The site on this site-specific integrase from Eubacteriales posed a problem of mixed chemistry. Around the end of a helix and the loop after it, aromatic and aliphatic side chains lay beside charged ones, so a binder had to cover nonpolar surface while still satisfying polar groups. All structures and binding effects described here were predicted by computation, and none was measured in a laboratory.

Target: MQLLNEYIEYIKSIRKLTENTVSSYFIDIKKYLTYIENKSINLFESTENDIISYIIELEKNNVSTATISRSISSIKSFYEYLFLNRYIESNISKNIKKPKIEKKRNRYFKFKRNRGFTRFS

Starting antibody Fv: VH: QVQLVQSGAEVKKPGSSVKVSCKASGGSSNYPIGSWVRQAPGQGLEYLGYIIILYGKTNYNEKFKGRVTITADKSTSTAYMELSSLRSEDTAVYYCARYLKDEETGFDTIDVWGQGTMVTVSS VL: DVVMTQSPLSLPVTLGQPASISCRSSQSVLFSEDNNFLNWFQQRPGQSPRRLIYKASTLDSGVPDRFSGSGSGTDFTLKISRVEAEDVGVYYCMQDRHFPYTFGQGTKLEIK

Folding the sequences together gives this model.
């Protein structure tokens, strides 16, 4: 969590994001970091699939599409910070896409449709 | 004002190892990322690798992987570079350099260099 | 590895005249629209390198404003508007976008 606090100070002081955005990003990233810690995943060795697995976990727990989209934004911003500060050698979040905000009637296709955040190769 | 102070010159035989130290002193002794760069006589600069001192996270230039080891002692704000299986072409001045975050952009850049350590490898 | 190519490699200049050094990278060192991972260092005779410019165009504290940097992506330039005697040395560009980080060959600036 020392690194999360470092990132939070960066987005407050240098990027000058609003208090509401900073608070939302802190919450979103802390939940993600707790998730990978519980799976014994080292943050500096995390992969695109680890992020995707977390997003799937949010879907399973019926987290709203808007909250999932914000979580993806905050996680991508955090990994960009890690890359810029040499904690990681590549930005593994670069290709992760946000879900489209849609209400589809075909429930059978919802789990098999290519959603923006769940399709990465 | 931070200074990076390196250990003294070394003369080594081929096949041996050398360990160079780099201590941050003055000011806050802030030393978040320790880089190592070398310069053979009359030649340009070559990057060896770095360590993120707080976490011990290293990254090595593949050209030197297996021969270079970068370590740190965060309690003394000191980084170390060890090069093993020395050859005559390893004769160079070895520099440490500090990556420090730019306060305005959050962009991490090399801001200060050590004085250099001459390592001579000869039979 | 990203190859950094400097031109010229030798730069004799008359005191008080301008100097210009080109640096080209084999891959883009631009991270975002504004953040080029491109640095300029000066190495005076017998000394360690000293930072002049980072982020392609940001002048380091204590560096005279006769030095300036420009460029983006793959093409970069260091300029000295009026060369002074203390400017003698070797100038290196460095990219730190793609590991391993790499330097240009160096440009030796001399007073003729």
């Amino acid at each position: 969590m020392q690194l999360l606090n470092e990132y939070i100070e960066y987005i407050k002081s240098i990027r000058k994001l609003t208090e509401n955005t900073v608070s939302s990003y802190f919450i979103d990233i802390k939940k993600y970091l707790t998730y990978i810690e519980n799976k014994s995943i080292n943050l500096f060795e995390s992969t695109e699939n680890d992020i995707i697995s977390y997003i799937i976990e949010l879907e399973k727990n019926n987290v709203s599409t808007a909250t999932i989209s914000r979580s993806i934004s905050s996680i991508k911003s955090f990994y960009e910070y890690l890359f810029l500060n040499r904690y990681i050698e590549s930005n593994i979040s670069k290709n992760i896409k946000k879900p489209k905000i849609e209400k589809k009637r075909n429930r059978y296709f919802k789990f098999k449709r290519n959603r923006g955040f769940t399709r990465f190769s | 004002q931070v200074q990076l102070v390196q250990s003294g010159a070394e003369v080594k035989k081929p096949g041996s190892s050398v360990k160079v130290s780099c201590k941050a002193s003055g000011g806050s002794s802030n030393y978040p990322i320790g880089s190592w760069v070398r310069q053979a006589p009359g030649q340009g600069l070559e990057y060896l690798g770095y360590i993120i001192i707080l976490y011990g996270k290293t990254n090595y230039n593949e050209k030197f992987k297996g021969r270079v080891t970068i370590t740190a002692d965060k309690s003394t704000s000191t980084a170390y570079m060890e090069l093993s299986s020395l050859r005559s072409e390893d004769t160079a001045v070895y520099y440490c350099a500090r990556y420090l975050k730019d306060e305005e952009t959050g962009f991490d850049t090399i801001d200060v260099w050590g004085q250099g350590t001459m390592v001579t490898v000869s039979s | 590895d990203v190859v950094m190519t400097q031109s010229p490699l030798s730069l004799p200049v008359t005191l008080g005249q301008p100097a210009s050094i080109s640096c080209r990278s084999s891959q883009s060192v631009l991270f975002s629209e504004d953040n080029n991972f491109l640095n300029w260092f000066q190495q005076r005779p017998g000394q360690s390198p000293r930072r002049l410019i980072y982020k392609a165009s940001t002048l380091d504290s204590g560096v005279p404003d006769r030095f300036s940097g420009s460029g983006s992506g793959t093409d970069f330039t260091l300029k000295i508007s009026r060369v002074e005697a203390e400017d003698v040395g070797v100038y290196y560009c460095m990219q730190d976008r793609h590991f391993p980080y790499t330097f240009g060959q160096g440009t030796k600036l001399e007073i003729k």

Numbering is sequential along each chain. Binder residues are marked VH or VL, and all others belong to the target. Each variant was compared with the baseline, the best design up to that point.

## Variant 1: VL 97

Tyrosine went in place of VL Arg97, which lay against target Phe83 from CDR-L3. Computed against the starting design, the substitution was positive for binding and set the new baseline. Tyrosine kept the contact, and its ring probably suited an aromatic neighbour better than a flexible, charged chain had.

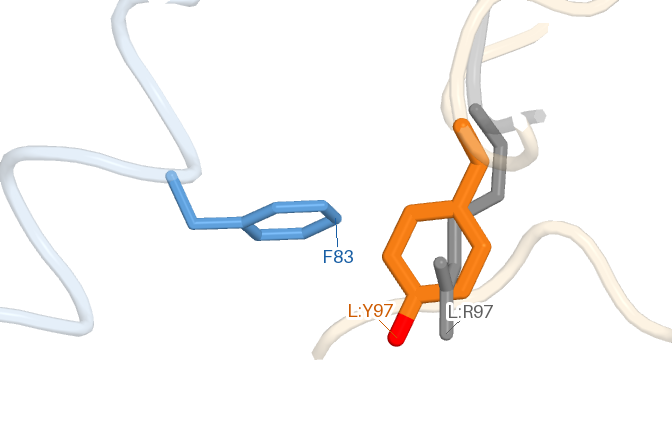
Tyrosine (orange) in place of VL Arg97 (gray), with target Phe83 (blue). Each close-up shows one of several predicted models, with close polar atoms joined by dashes; the discussion ignores those that don't recur across predictions.

## Variant 2: VH 52, VL 32 and VL 37

This variant had valine in place of VH Ile52, aspartate in place of VL Ser32 and leucine in place of VL Phe37. The isoleucine had touched target Tyr87, the phenylalanine Leu84 and Arg86, and the serine nothing consistently. Interaction was predicted to be favoured, and all three were carried forward.

Valine still met Tyr87, aspartate found no steady partner, and leucine only grazed Arg86. VH Tyr55 gained a hydrogen bond to Glu6, while VH Lys57 lost its salt bridge to Glu89. No single substitution could be credited.

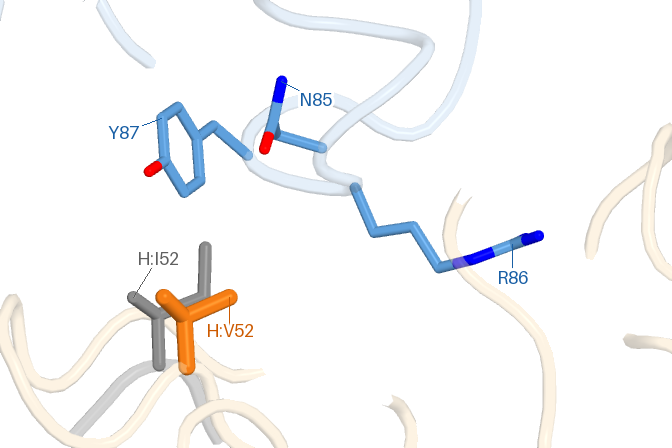
Valine in place of VH Ile52, with target Asn85, Arg86 and Tyr87.

## Variant 3: VH 103, VL 37 and VL 96

Glutamine went in place of VH Glu103, isoleucine in place of VL Leu37 and tyrosine in place of VL Asp96. The first two positions had brushed target Ile14 and Arg86 respectively, while the aspartate held Arg86 through packing, a backbone hydrogen bond and a salt bridge. This binder was expected to bind far less avidly than the baseline and was dropped.

Tyrosine preserved the packing and backbone bond but could not pair charges. That loss was the likeliest cause, though it was not isolated. Glutamine still brushed Ile14, isoleucine made no stable contact, and VH Lys57 regained its bridge to Glu89.

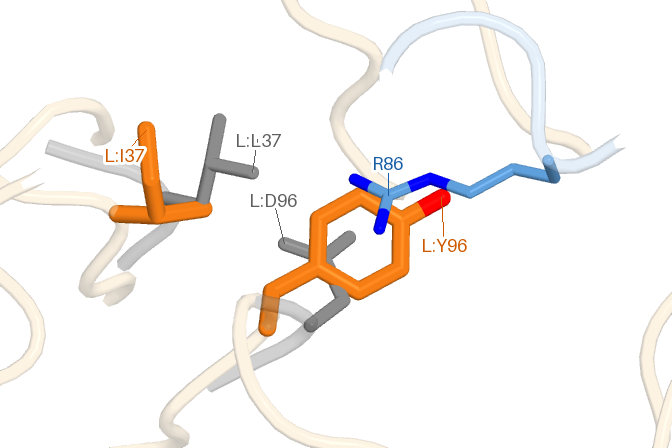
Tyrosine in place of VL Asp96 and isoleucine in place of VL Leu37, with target Arg86.

## Variant 4: VH 50, VH 54 and VL 99

Proline stood in place of VH Tyr50, valine in place of VH Leu54 and glycine in place of VL Phe99. The tyrosine had rested on target Arg86 and hydrogen-bonded to its backbone; the leucine had skimmed Gln2 and Glu6, and the phenylalanine Glu89. Together the substitutions made predicted binding much weaker and were discarded.

No reliable pose emerged. Losing the tyrosine's hold, or distorting CDR-H2 with proline, was a plausible but unproven cause.

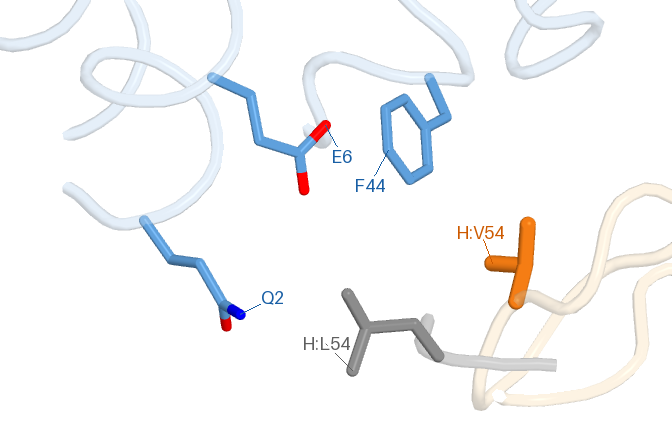
Valine in place of VH Leu54, laid onto the baseline pose, with target Gln2, Glu6 and Phe44.

## Variant 5: VH 99

Serine went in place of VH Tyr99, a CDR-H3 residue lying against target Arg86. The computed effect was strongly negative for binding, so the baseline stood. Serine made no lasting contact, presumably being too short to flank the arginine as the ring had. A new backbone hydrogen bond between VH Asp108 and Leu84 did not compensate.

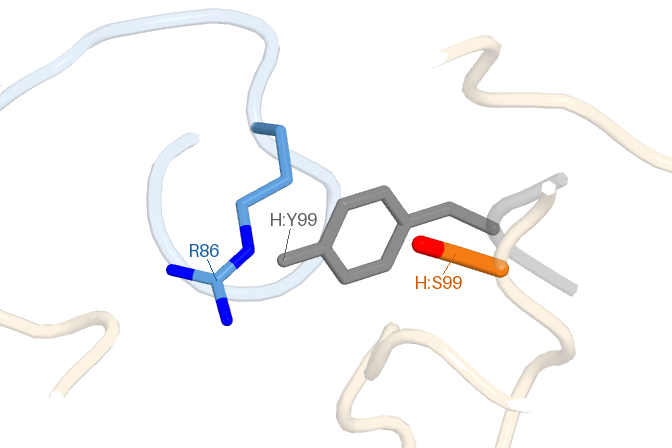
Serine in place of VH Tyr99, with target Arg86.

## Variant 6: VH 57

Isoleucine went in place of VH Lys57, which touched target Phe44 from CDR-H2. Under this variant, modelled interaction was favoured, and it became the baseline. Isoleucine reached both Phe44 and Tyr87. With the lysine's salt bridge already gone, a compact hydrocarbon probably fitted these two rings at little cost.

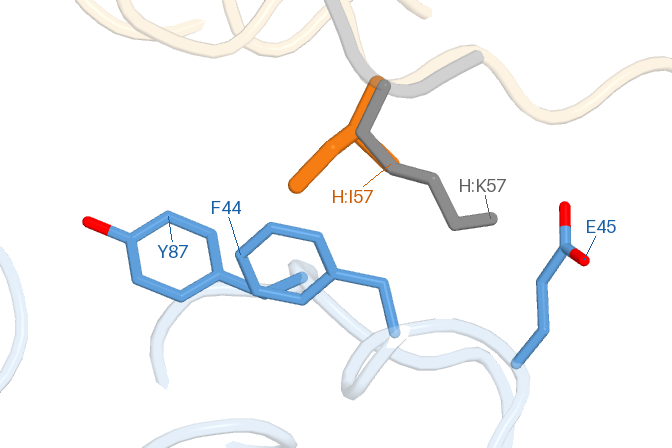
Isoleucine in place of VH Lys57, with target Phe44, Glu45 and Tyr87.

## Variant 7: VL 99

Lysine stood in place of VL Phe99, which by then leaned on target Glu89. The binder was expected to bind about as avidly as the baseline, and phenylalanine stayed. Lysine kept the contact and added hydrogen bonds to the backbone of Ile88 and Glu89. These may only have repaid the cost of ordering and partly desolvating a flexible, charged chain.

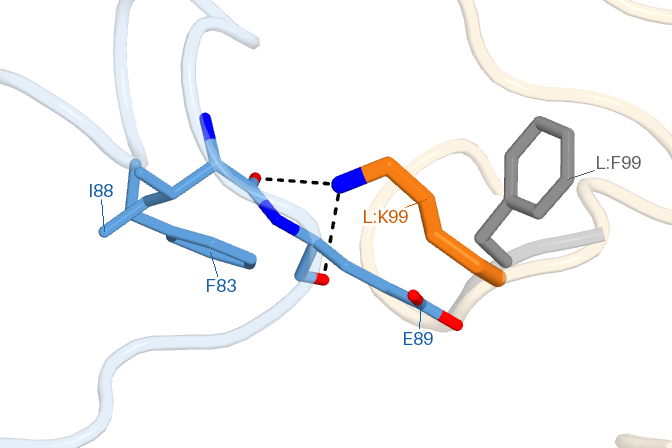
Lysine in place of VL Phe99, with target Phe83, Ile88 and Glu89.

## Variant 8: VL 97

Tryptophan went in place of VL Tyr97, the partner of target Phe83. It made predicted binding much weaker and was not kept. Tryptophan still met Phe83, so the contacts did not explain the loss; the bulkier ring may have fitted poorly.

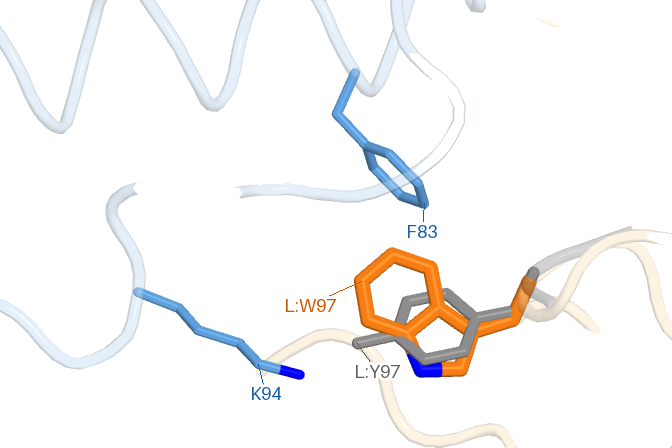
Tryptophan in place of VL Tyr97, with target Phe83 and Lys94.

## Variant 9: VH 57, VH 102 and VH 103

This variant had proline in place of VH Ile57, tryptophan in place of VH Asp102 and leucine in place of VH Glu103. The isoleucine had spanned target Phe44 and Tyr87, the aspartate had no regular partner, and the glutamate grazed Ile14. Computed against the baseline, the set was strongly negative for binding and was abandoned.

Proline retained only Phe44, tryptophan covered Glu9, Tyr10 and Ile14, and leucine still grazed Ile14. VH Lys101 traded a hydrogen bond to Asn85 for a salt bridge to Glu6. Disruption of CDR-H2 may have outweighed the added surface, but the effects could not be separated.

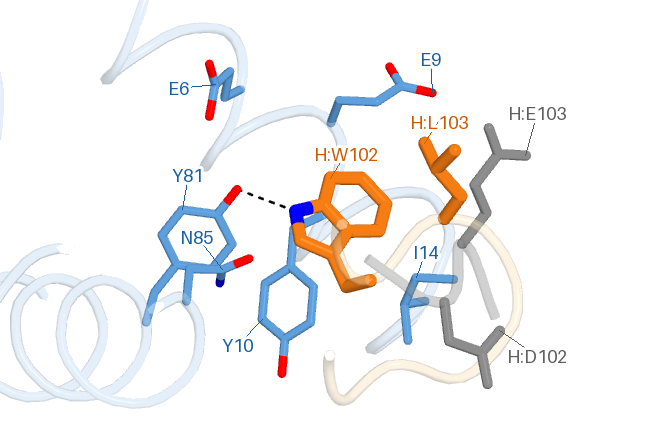
Tryptophan in place of VH Asp102 and leucine in place of VH Glu103, with the baseline laid onto the new pose near target Glu9, Tyr10 and Ile14.

## Variant 10: VH 99

Glycine went in place of VH Tyr99, whose ring flanked target Arg86. Interaction was predicted to be heavily disfavoured, and tyrosine remained. Glycine made no steady contact, and Arg86 also lost its backbone hydrogen bond with VH Asp108 and its packing with VL Tyr101. VH Tyr55 left Phe44, although VH Thr109 now met Arg86 and VH Glu103 settled on Ile14. The ring therefore seemed to support neighbouring contacts as well as its own.

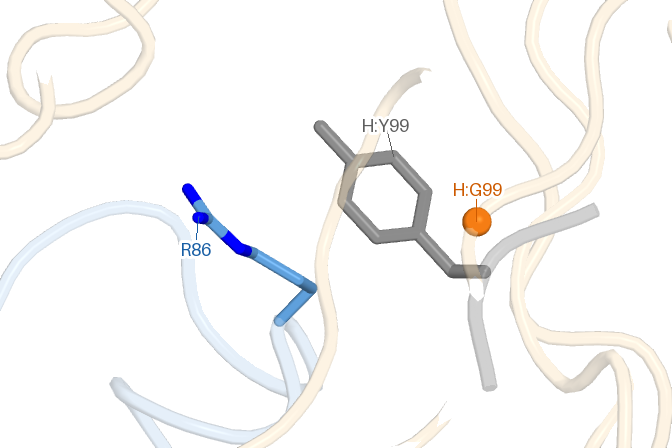
Glycine in place of VH Tyr99, with target Arg86.

## Variant 11: VH 99, VH 103 and VL 97

Proline stood in place of VH Tyr99, aspartate in place of VH Glu103 and lysine in place of VL Tyr97. The old residues had touched target Arg86, Ile14 (faintly) and Phe83 respectively. This binder was expected to bind far less avidly than the baseline and was set aside. It could not be placed with confidence. Removing VH Tyr99 probably contributed, given the serine and glycine results.

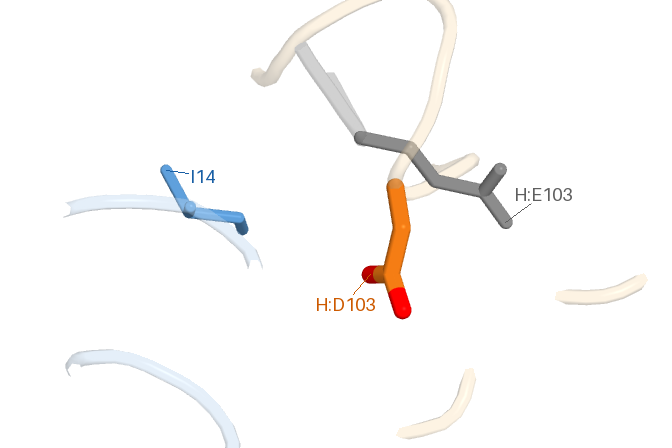
Aspartate in place of VH Glu103, laid onto the baseline pose, with target Ile14.

## Variant 12: VH 57

Tryptophan went in place of VH Ile57, which sat against target Phe44 and Tyr87. It made modelled binding much weaker, so isoleucine stayed. Tryptophan touched both rings, but VH Tyr55 lost its packing against Glu6 and Phe44, which suggested crowding. New contacts from VH Asp108 to Leu84 and Asn85, and from VL Leu37 to Phe83, were not enough.

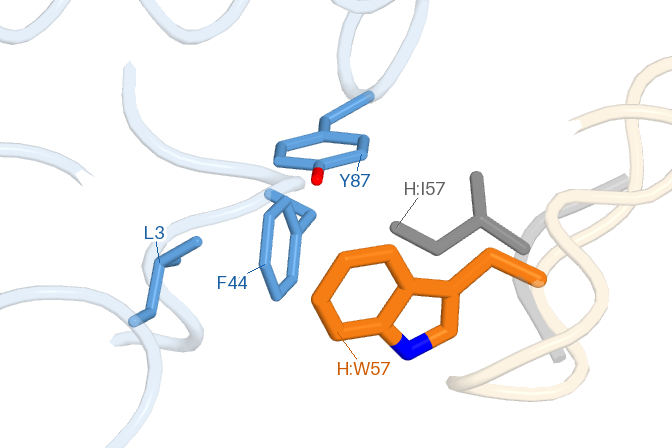
Tryptophan in place of VH Ile57, with target Leu3, Phe44 and Tyr87.

## Variant 13: VH 59

Tyrosine stood in place of VH Asn59, which by then only just reached target Glu89. The computed effect was negative for binding, and the baseline held. Tyrosine lay across Tyr87, Ile88 and Glu89 and hydrogen-bonded to the Tyr87 backbone. These richer contacts left the decline unexplained.

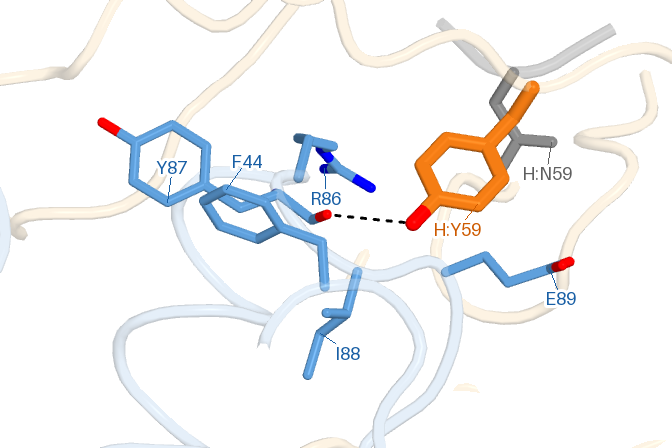
Tyrosine in place of VH Asn59, with target Tyr87, Ile88 and Glu89.

## Variant 14: VL 96

Tryptophan went in place of VL Asp96, the salt-bridge partner of target Arg86. Predicted interaction was strongly disfavoured, and aspartate was retained. The pose shifted, and tryptophan met Leu84 instead of Arg86, while VH Tyr99 gained a hydrogen bond to Arg86 and VL Leu37 reached Phe83. As with tyrosine here, exchanging the charge pair for bulk was the probable cause.

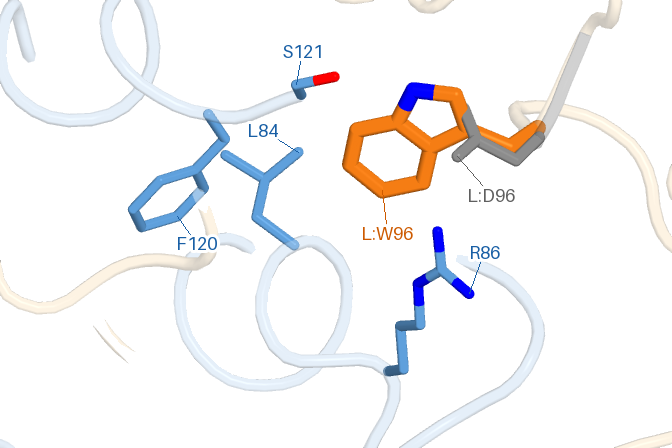
Tryptophan in place of VL Asp96, with the baseline laid onto the new pose near target Leu84 and Arg86.

## Variant 15: VH 109

Serine went in place of VH Thr109, a CDR-H3 residue with no persistent target contact. The binder was expected to bind more avidly than the baseline and replaced it. Serine had no steady contact either, but neighbouring VH Asp108 exchanged its backbone hydrogen bond to Arg86 for packing and a salt bridge. Removing a methyl group may have let the loop turn that carboxylate toward the arginine.

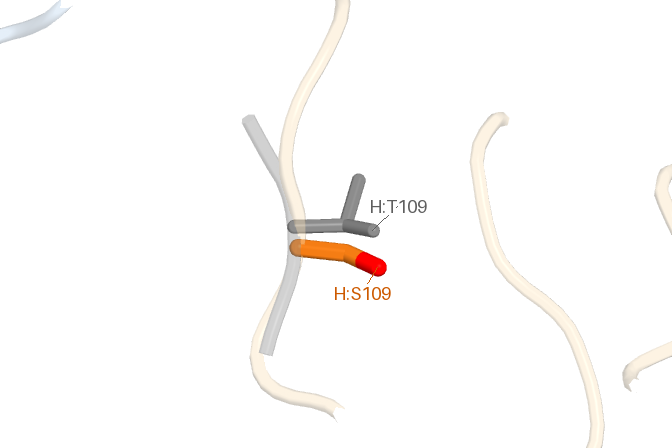
Serine in place of VH Thr109, with no target residue near enough to draw.

## Variant 16: VH 57

Glutamate went in place of VH Ile57, the neighbour of target Phe44 and Tyr87. It made predicted binding much weaker and was rejected. No dependable pose was found, but a carboxylate would probably have been costly to bury against those rings, and nearby Glu89 may have repelled it.

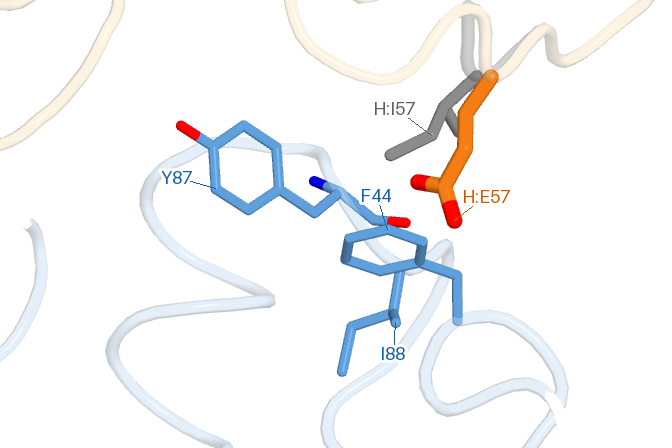
Glutamate in place of VH Ile57, laid onto the baseline pose, with target Phe44, Tyr87 and Ile88.

## The resulting design

Variant 15 was the best overall, with a confidently modelled interface and far better predicted binding than the start. It carried VH Val52, VH Ile57, VH Ser109, VL Asp32, VL Leu37 and VL Tyr97.

Final Fv: VH: QVQLVQSGAEVKKPGSSVKVSCKASGGSSNYPIGSWVRQAPGQGLEYLGYIVILYGITNYNEKFKGRVTITADKSTSTAYMELSSLRSEDTAVYYCARYLKDEETGFDSIDVWGQGTMVTVSS VL: DVVMTQSPLSLPVTLGQPASISCRSSQSVLFDEDNNLLNWFQQRPGQSPRRLIYKASTLDSGVPDRFSGSGSGTDFTLKISRVEAEDVGVYYCMQDYHFPYTFGQGTKLEIK

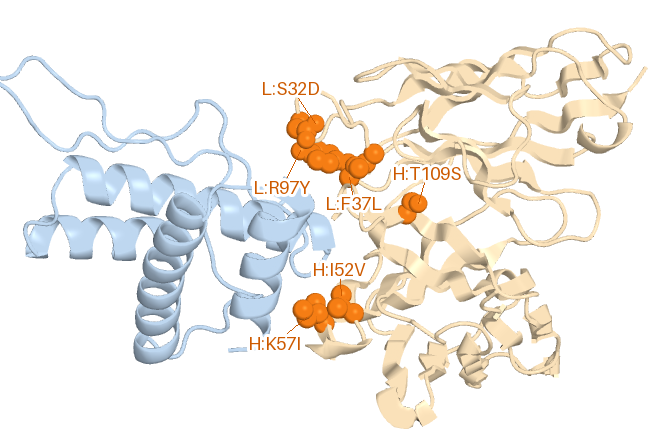
The final complex, with the target pale blue, the binder pale orange and the substituted side chains as orange spheres.

Above all, the predictions favoured enclosing target Arg86 with rings and acids. VH Tyr50, VH Tyr99, VL Tyr101 and VH Ile33 surrounded it, while VL Asp96 and VH Asp108 paired with its charge, the latter apparently helped by serine at VH 109. Every variant that replaced VH Tyr99 or VL Asp96 fared far worse.

On the nonpolar flanks, they favoured side chains of moderate size. Phe44 and Tyr87 were best served by isoleucine at VH 57, alongside VH Tyr55. Phe83 was best served by tyrosine at VL 97, which in the final model also hydrogen-bonded to Lys94, while VL Phe31 and VH Phe107, neither of them varied, covered Leu84. The predictions argued against tryptophan at VH 57 or VL 97, an acid at VH 57, and the assumption that added contacts, such as those at VH 59 and VL 99, would strengthen binding.